# Side-chain swaps in a nanobody modelled against a DUF5753 domain

A tryptophan stood out from a helix on the target, a DUF5753 domain-containing protein from Sphaerisporangium. Beside it lay a tyrosine and an isoleucine, with a glutamate and an arginine further along, so the site presented a nanobody with both nonpolar and charged surface. All structures and effects on binding described here came from structure prediction, and none was measured in a laboratory.

Target sequence, possibly a single domain of the protein: MSRLEKGLRTPQPDQAEILDQVFGLSDKEYFVGLYRRILSNPGGPIWWMDWLEEIEPRATVLRSWDPLLVPGLLQTEGYARYLLSREPRIGPEEVEERTRARLRRRSVLERGDPPLVLALFDEGVLRRRIGTDQEMREQLAFLLEAAERPNVTVQVVNPECVSGLLGTFMIAELPDREPDVVYADSPAQGLVSADPNVVYDVWIRYESIRAWAYPENVSLKMIKDVMDQWT

Starting nanobody: QVQLVESGGGLVQPGGSLRLSCAASGFTFSEASFSWVRQAPGEGFEWVSSIFSNGMKLDGDSAKGRFTTSRDDAKNTLYLQMSNLQPEDTGVYYCATDRANRESGAIYSWGQGTQVTVSS

Folding the sequences together gives this model.
């Protein structure tokens, strides 16, 4: 979780330019424009909201796009631990702490009124080795188990969909007509935003990617077939 | 059971117009969001446009300036008004929804499609 996601710092002008580049928004100067609005509007936008503590637990619908990895909300312990153990600059205690935090996210699925979860991920995710063969098999088995829930939909996206390869994002729909909130991941800094222009642009990208998704029944068969290939 | 039935396709000359309909049942239409998706012969699916329960519309590149999505919540019907049709618009057009999943299960649902053919 970046310091920007916790709302502890106003971004610097060069950080705003970097964010525009990361999300393909440089021609619109989206984050540069947001930075200028913060300087001129002391009320501030809500983009500093804590996704894990305030947004994800309150969502009525969670949508994710994952081009390289299993969606974080649906990761098993072994898969998540292997990924986190490969992060530079974190030690074993922090790996365990972050692994537990990632697994706690799944508690959203156990609520009495759970959100709809619509997870889209690239076909290559199924074949990218993260950990051991057994850990991959267990991860794919968990995806099949999660999809048995009436509130969880898992769809695999055709790898010919190149528009999604730029990065992971999520959309949260909130109750009581509150604005949608988006999360956009990045290697430098993540972004949480409810700005209507950012939300609109992320929705455009989401719909474009979803058109390349295989139907759920086809997706589940693909997951099963690839799971059986991990020995 | 969620059902989506597309209609209104047919043969039209280049430059012509068509209005597609999608009749929906088995879920609360007014709470759902909908998309139009098309598939040209031998091609993958292309997202055309979406309309949300709050009235927000998203248009894909193929729809911009030529196609208009609308909804009639009283009739449980989604529409796609297409104008200035060209041969590259030929294909099967589907309507789709995923908000029905909250009431009937978590499944992205679409219909059987309606054929649009643009040729002289």
């Amino acid at each position: 979780m970046s310091r920007l996601e916790k709302g502890l710092r106003t971004p610097q002008p060069d950080q705003a330019e970097i964010l525009d580049q990361v999300f393909g928004l440089s021609d619109k100067e989206y984050f540069v424009g947001l930075y200028r609005r913060i300087l001129s509007n002391p009320g501030g936008p809500i983009w500093w909201m804590d996704w894990l503590e305030e947004i994800e637990p309150r969502a009525t619908v969670l949508r994710s796009w994952d081009p390289l990895l299993v969606p974080g909300l649906l990761q098993t312990e072994g898969y998540a631990r292997y990924l986190l153990s490969r992060e530079p600059r974190i030690g074993p205690e922090e790996v365990e702490e972050r692994t537990r935090a990632r697994l706690r996210r799944r508690s959203v699925l156990e609520r009495g009124d759970p959100p709809l979860v619509l997870a889209l991920f690239d076909e290559g995710v199924l074949r990218r080795r993260i950990g051991t063969d057994q850990e991959m098999r267990e991860q794919l088995a968990f995806l099949l188990e999660a999809a048995e829930r009436p509130n969880v939909t898992v769809q695999v996206v055709n790898p010919e969909c190149v528009s999604g390869l730029l990065g992971t994002f999520m959309i949260a729909e909130l109750p009581d007509r509150e604005p949608d909130v988006v999360y956009a991941d990045s290697p430098a800094q993540g972004l949480v935003s409810a700005d209507p222009n950012v939300v609109y642009d992320v929705w455009i990208r989401y719909e474009s990617i979803r058109a390349w998704a295989y139907p759920e029944n086809v997706s589940l068969k693909m997951i099963k077939d690839v799971m059986d290939q991990w020995t | 059971q969620v059902q989506l039935v597309e209609s209104g396709g047919g043969l039209v000359q280049p430059g012509g117009s068509l209005r597609l309909s999608c009749a929906a049942s088995g879920f609360t239409f007014s709470e759902a969001s909908f998309s139009w998706v098309r598939q040209a012969p031998g091609e993958g699916f292309e997202w055309v446009s979406s309309i949300f329960s709050n009235g927000m519309k998203l248009d894909g590149d193929s729809a911009k300036g030529r196609f208009t999505t609308s909804r009639d919540d009283a009739k449980n019907t989604l529409y796609l008004q297409m104008s200035n049709l060209q041969p590259e618009d030929t294909g099967v057009y589907y309507c789709a929804t995923d908000r029905a999943n909250r009431e009937s299960g978590a499944i992205y649902s679409w219909g059987q499609g309606t054929q649009v053919t643009v040729s002289s």

Residues were numbered sequentially along each chain, without an antibody numbering scheme. In the starting model, Phe52 in the binder's CDR2 loop rested on target Trp203, while Leu58 spanned target Tyr200, Trp203 and Ile204. Binder Ser35 and Ser50 hydrogen-bonded to target Glu207, and the framework residues Phe45 and Trp47 lay along the same helical stretch. From CDR3, Asp98 formed salt bridges with target Arg63 and Arg210. Each variant was made from, and compared with, the working design, meaning the best obtained up to that point.

## M56R

The first variant replaced Met56 in CDR2, which had no consistent contact with the target, with arginine. This swap was predicted to impair binding severely. The nanobody could no longer be placed with confidence, so no new contacts could be read. Position 56 lay near target Tyr200 and Trp203, and a strongly hydrated, charged group may have suited that neighbourhood less well than methionine.

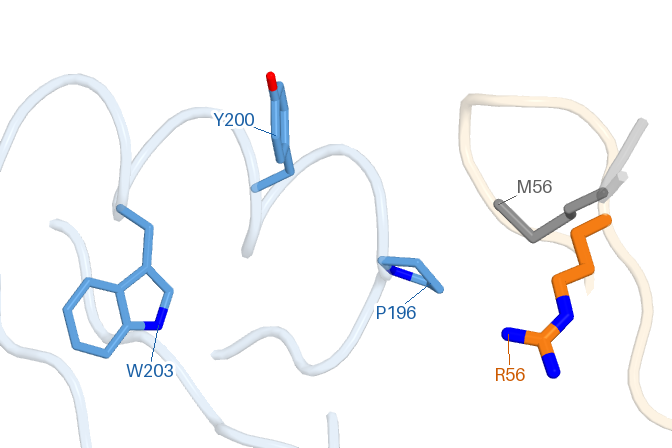
M56R near target Pro196, Tyr200 and Trp203, with the old side chain in gray, the new one in orange and target residues in blue. In every panel, a dashed line is a polar contact in that particular model; the text counts only contacts that most of the models share.

## R99Y + N101L + A106L

These swaps made CDR3 more hydrophobic. Binder Arg99 had grazed target Val61 and Leu116, Asn101 had no regular partner, and Ala106 only just reached target Glu216. The modelled interface deteriorated sharply, leaving no reliable binding position. The added bulk or the lost charge may have disturbed the loop, but no single swap could be blamed.

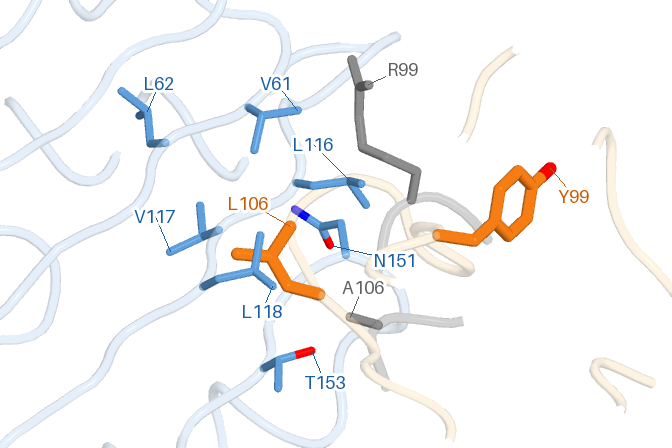
A106L and R99Y, with the variant overlaid on the earlier pose, near target Val61, Leu116, Leu118 and Thr153.

## S50A

Alanine at CDR2 position 50 removed the hydroxyl that had hydrogen-bonded to target Glu207. The variant was expected to be a much weaker binder, and its placement became uncertain. A carboxylate covered by a binding partner generally needs hydrogen-bond donors to replace the water it loses, and Ser50 probably served that purpose.

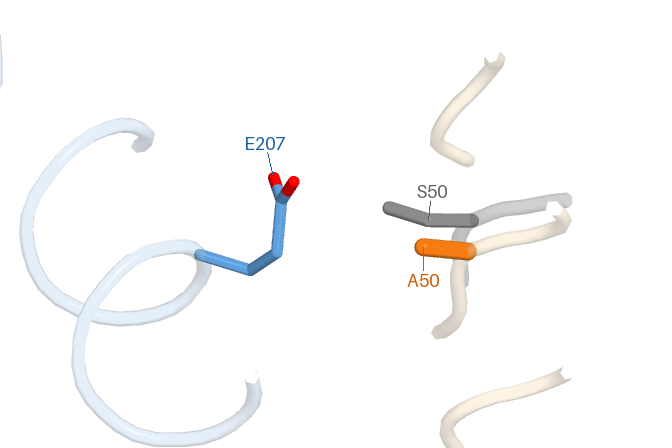
S50A beside target Glu207.

## D98P

Asp98 in CDR3, which paired with target Arg63 and Arg210 and also lay against the latter, became proline. Predicted binding suffered heavily, and no dependable complex emerged. Proline carries no charge and restricts the backbone, so the swap may have both removed an electrostatic anchor and bent the base of the loop.

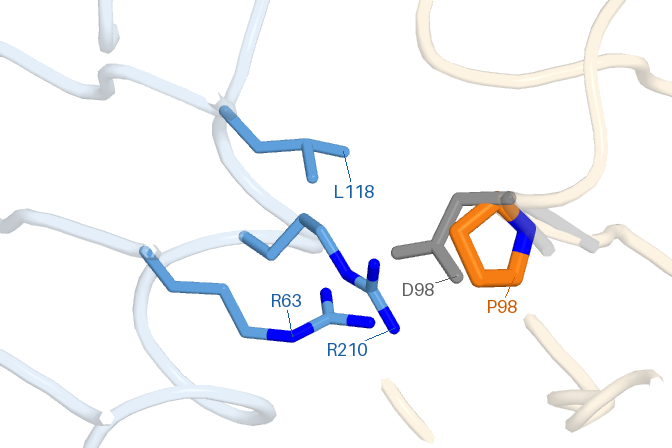
D98P, with the variant overlaid on the earlier pose, among target Arg63, Leu118 and Arg210.

## F52W + K57W + D59F

This variant placed large aromatic side chains along CDR2. Binder Phe52 had rested on target Trp203, while Lys57 and Asp59 had brushed target Tyr200 and Ile204, respectively. The combination was predicted to impair binding greatly, and the starting nanobody remained the working design. With no trustworthy arrangement to inspect, crowding against the helix was only a possible explanation.

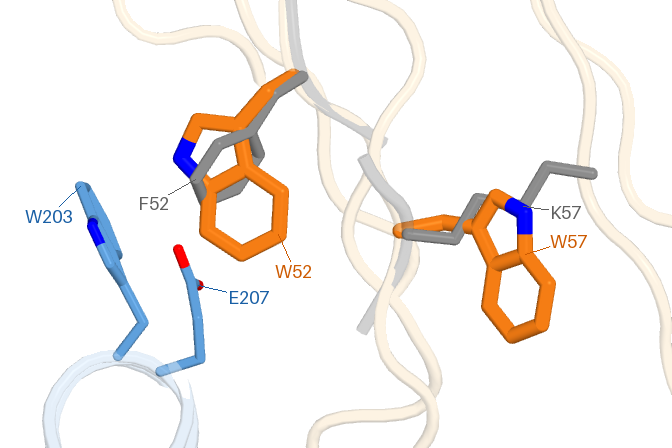
F52W and K57W, with the variant overlaid on the earlier pose, near target Trp203 and Glu207.

## F52I + S104E + Y108R

Here Phe52, the CDR2 partner of target Trp203, became isoleucine. In CDR3, glutamate replaced Ser104, which had no stable contact, and arginine replaced Tyr108, which had leaned on target Gln155 and Arg210. The modelled interface improved, and all three swaps passed into the working design.

The nanobody settled in a shifted position. Ile52 still lay on target Trp203, binder Met56 now joined it there, and binder Ser53 gained a backbone hydrogen bond with target Arg177. Glu104 found no lasting partner, while Arg108 sat close to the like charge of target Arg210, ordinarily an unfavourable arrangement. A better fit of CDR2 around the tryptophan may have contributed, although this variant could not apportion the credit.

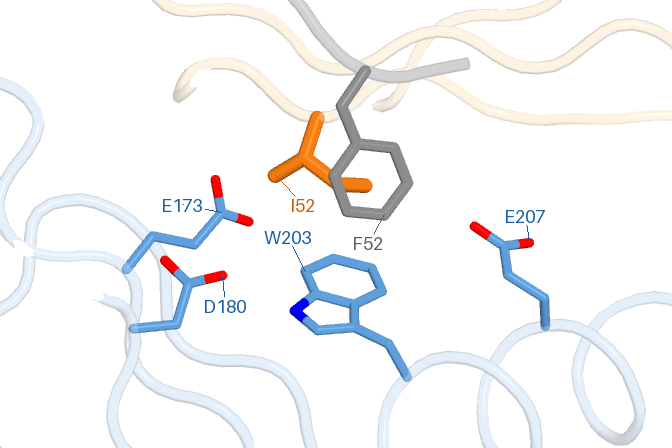
F52I with target Glu173, Asp180, Trp203 and Glu207.

## I52L + N54D + R108Y

In the new working design, binder Ile52 touched target Trp203, Asn54 in CDR2 hydrogen-bonded to target Asp180, and Arg108 lay near target Arg210. With leucine, aspartate and tyrosine in their places, the nanobody was expected to be a far weaker binder, and it adopted no convincing position. Aspartate at 54 would have faced another carboxylate, a plausible source of repulsion, but either of the other swaps could have shared in the loss.

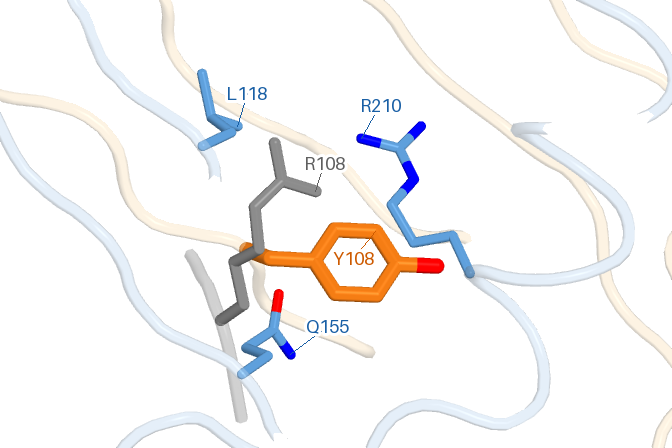
R108Y near target Leu118, Gln155 and Arg210.

## S50A in the Ile52 background

Binder Ser50, still hydrogen-bonded to target Glu207, was again changed to alanine. The swap was predicted to impair binding, though less drastically than before. This time the complex could be inspected: Ala50 scarcely reached Glu207, and the backbone hydrogen bond between binder Ser53 and target Arg177 was gone. A loss in both backgrounds supported the inference that the hydroxyl mattered.

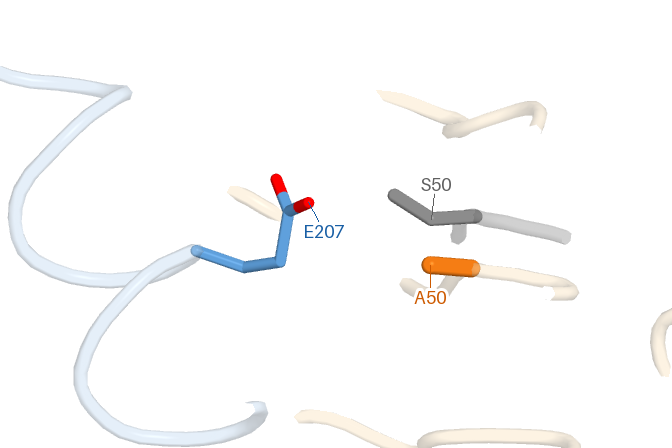
S50A and target Glu207.

## A100L

Ala100 in CDR3, which made only glancing contact with target Thr153, was enlarged to leucine. The variant was expected to be a stronger binder and became the working design. Leu100 nestled against Val61 and Leu116 on the target's strands, and the nanobody shifted, bringing its Trp47 against target Ser208. Binder Ser53 lost its bond to target Arg177, and Asp98 its salt bridge to target Arg63. Covering the nonpolar patch apparently outweighed these polar losses.

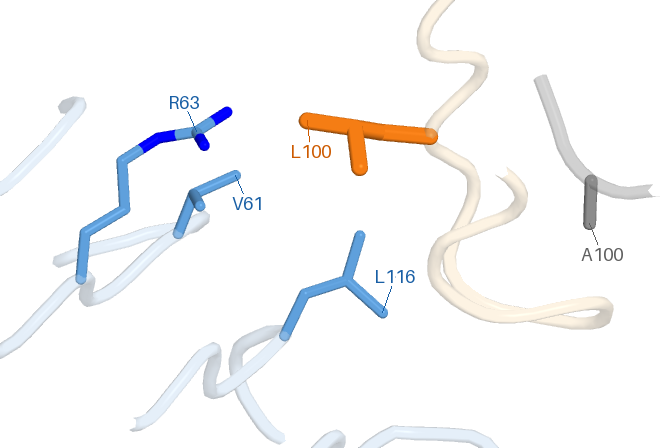
A100L, with the old binder overlaid on the new pose, near target Val61, Arg63 and Leu116.

## R108Y

Binder Arg108, still close to the positive charge of target Arg210, was returned to tyrosine with no accompanying swap. The modelled interface deteriorated. Tyr108 did lie against Arg210, and as the nanobody moved, its Ser35 hydrogen-bonded to that arginine, Phe45 met target Ala211 and Asp98 recovered target Arg63. However, binder Leu100 left target Val61 and Leu116, and Ala106 left target Leu118. Arginine at 108 may therefore have helped indirectly, by favouring an orientation that kept CDR3 on the strands.

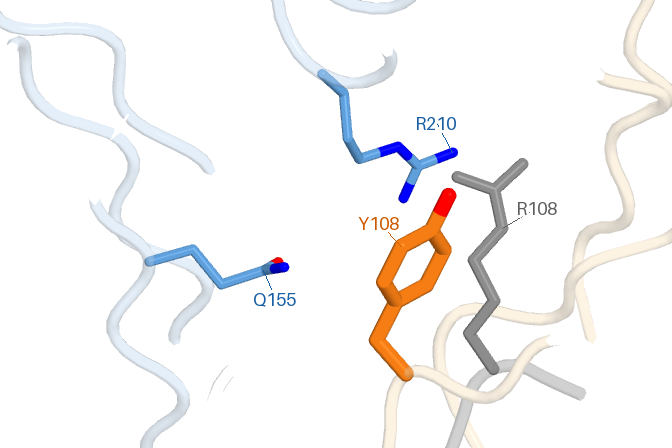
R108Y beside target Gln155 and Arg210.

## R108E

The same binder arginine, next to target Arg210, was then changed to glutamate, reversing its charge. This was predicted to impair binding severely. Glu108 formed no persistent contact, with Arg210 or anything else on the target. In the shifted complex, binder Ser35 and Ser53 hydrogen-bonded to target Arg210 and Glu173, respectively, and Asp98 traded target Arg210 for Arg63. Binder Met56 came off target Tyr200, and Leu100 off target Val61. As with tyrosine, new polar bonds seemed not to repay the lost nonpolar packing, and Arg108 was retained.

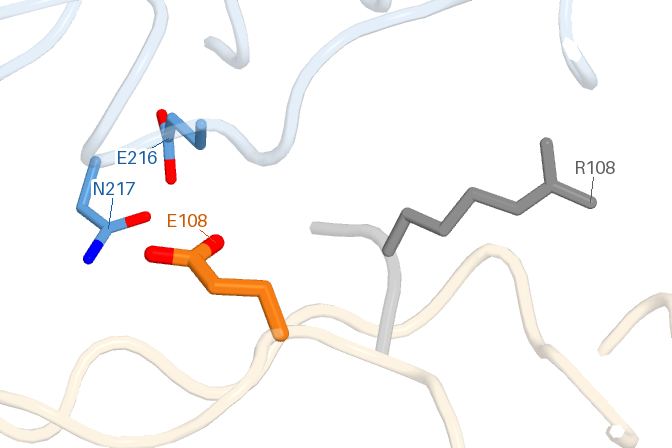
R108E, with the old binder overlaid on the new pose, near target Glu216 and Asn217.

## D98E

Binder Asp98, whose only salt bridge in the working design was to target Arg210, was lengthened to glutamate. The swap was predicted to improve binding and was carried forward. Glu98 paired with both Arg63 and Arg210. Its extra methylene probably gave it the reach to recover Arg63 without pulling Leu100 from its patch.

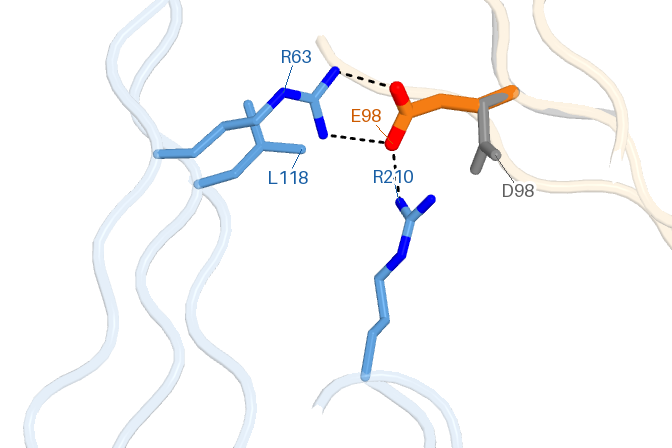
D98E with target Arg63, Leu118 and Arg210.

## S35H + M56E + D59L

Before these swaps, Ser35 in CDR1 hydrogen-bonded to target Glu207. In CDR2, Met56 lay across target Tyr200 and Trp203, and Asp59 skimmed target Tyr200 and Ile204. The variant was expected to be a much weaker binder and could not be positioned reliably. Histidine may have been too large for the serine's place, and glutamate poorly suited to the aromatic surface, in keeping with M56R. The individual effects remained unresolved.

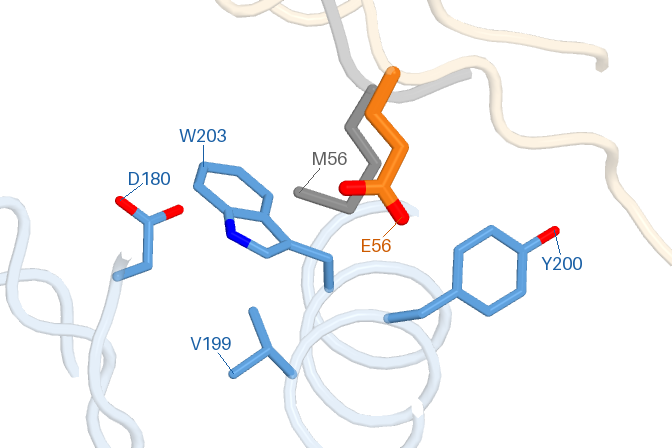
M56E, with the variant overlaid on the earlier pose, near target Asp180, Val199, Tyr200 and Trp203.

## N101D

Asn101 in CDR3, in marginal contact with target Leu116, became aspartate. Predicted binding was essentially unchanged, and the swap was not adopted. Asp101 made the same faint contact, suggesting that this peripheral position could tolerate a charged side chain of similar size.

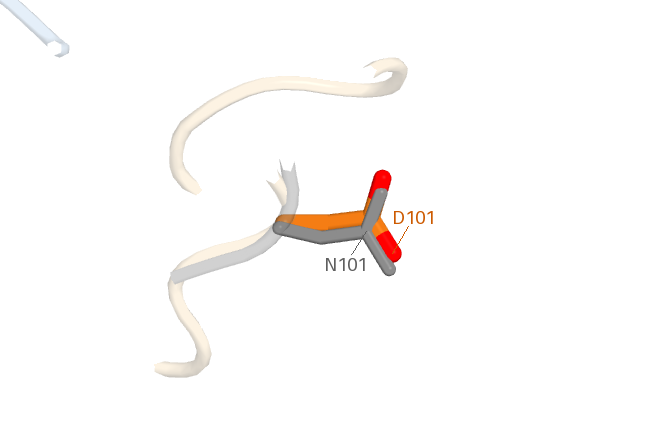
N101D, with no target residue near enough to be drawn.

## A106L

Ala106 in CDR3, which sat against target Leu118, was replaced by leucine. The modelled interface deteriorated, even though Leu106 kept that contact and also reached target Thr153. The contacts did not explain the loss, although the larger side chain may have strained a fit that was already close.

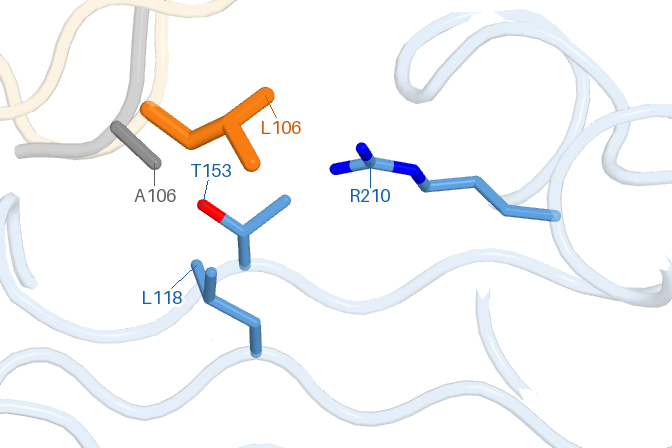
A106L near target Leu118, Thr153 and Arg210.

## L100A

Binder Leu100, seated on target Val61 and Leu116, was trimmed back to alanine, now in the presence of Glu98. The reversal was predicted to impair binding greatly. Ala100 lost Val61 and only grazed Leu116, reinforcing the view that leucine contributed by covering this hydrophobic patch.

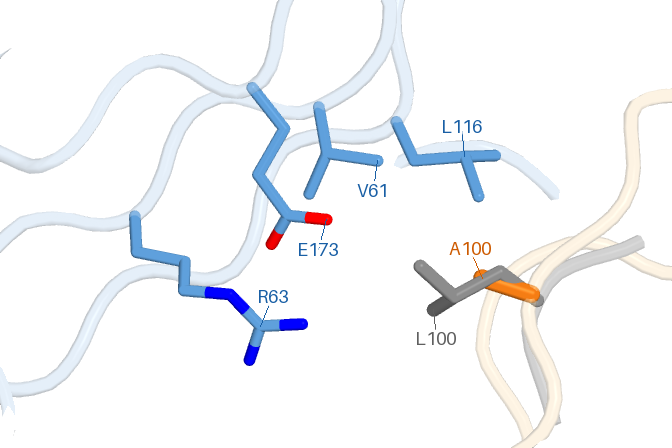
L100A with target Val61, Arg63, Leu116 and Glu173.

## D59E

Asp59 in CDR2, lightly touching target Tyr200 and Ile204, was extended to glutamate. The variant was expected to bind about as well as the working design, which therefore kept aspartate. Glu59 made a backbone hydrogen bond with Tyr200, and binder Phe45 gained contact with target Ala211, but these additions brought no evident net benefit.

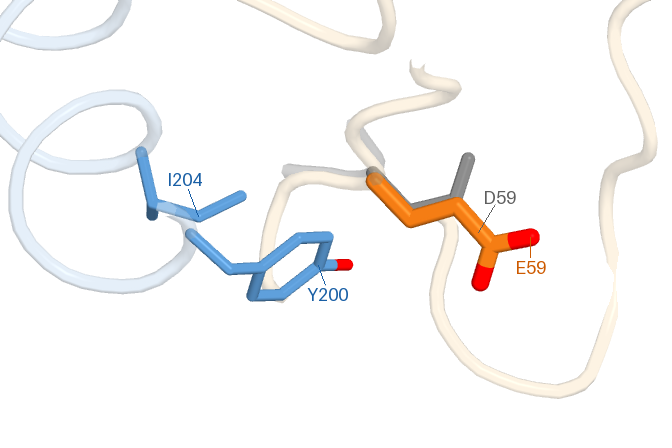
D59E beside target Tyr200 and Ile204.

## The design carrying F52I + D98E + A100L + S104E + Y108R

The best design overall was the one reached with D98E. It was expected to be a far stronger binder than the starting nanobody, and its interface was predicted with confidence.

Final sequence: QVQLVESGGGLVQPGGSLRLSCAASGFTFSEASFSWVRQAPGEGFEWVSSIISNGMKLDGDSAKGRFTTSRDDAKNTLYLQMSNLQPEDTGVYYCATERLNREEGAIRSWGQGTQVTVSS

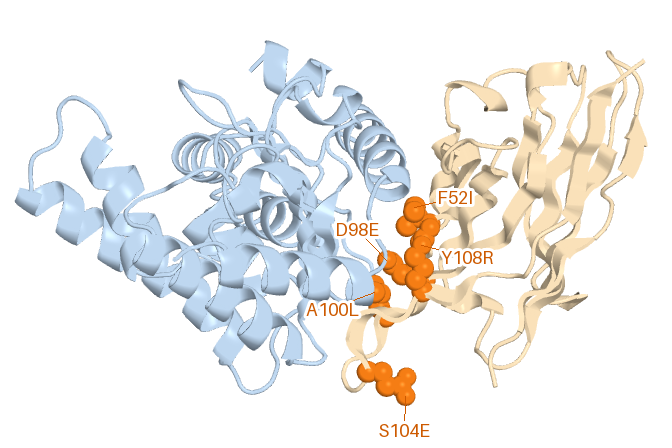
The whole final complex, with the target in pale blue, the binder in pale orange and the side chains that differ from the start as orange spheres.

On the target's helical face, the predictions favoured nonpolar cover for Tyr200, Trp203 and Ile204, supplied by binder Ile52, Met56, Leu58 and framework Trp47, together with small hydroxyl donors at 35 and 50 for target Glu207. In CDR3, they favoured an acid at 98 long enough to reach target Arg63 and Arg210, leucine at 100 for target Val61 and Leu116, and a small residue at 106 against target Leu118. Binder Arg102 also paired with target Asp113 and bonded to the backbone of Gly112, although its contribution was never tested. At 108, arginine was preferred to tyrosine or glutamate despite the nearby positive charge, probably through its effect on orientation.

The predictions argued against arginine at 56, alanine at 50 or 100, proline at 98 and leucine at 106, and against the combinations that added several bulky hydrophobic groups to a loop. Conservative swaps at 59 and 101 made little difference. Overall, they favoured a binder that covered both the aromatic helix and the nonpolar strand patch while pairing the charged residues between them.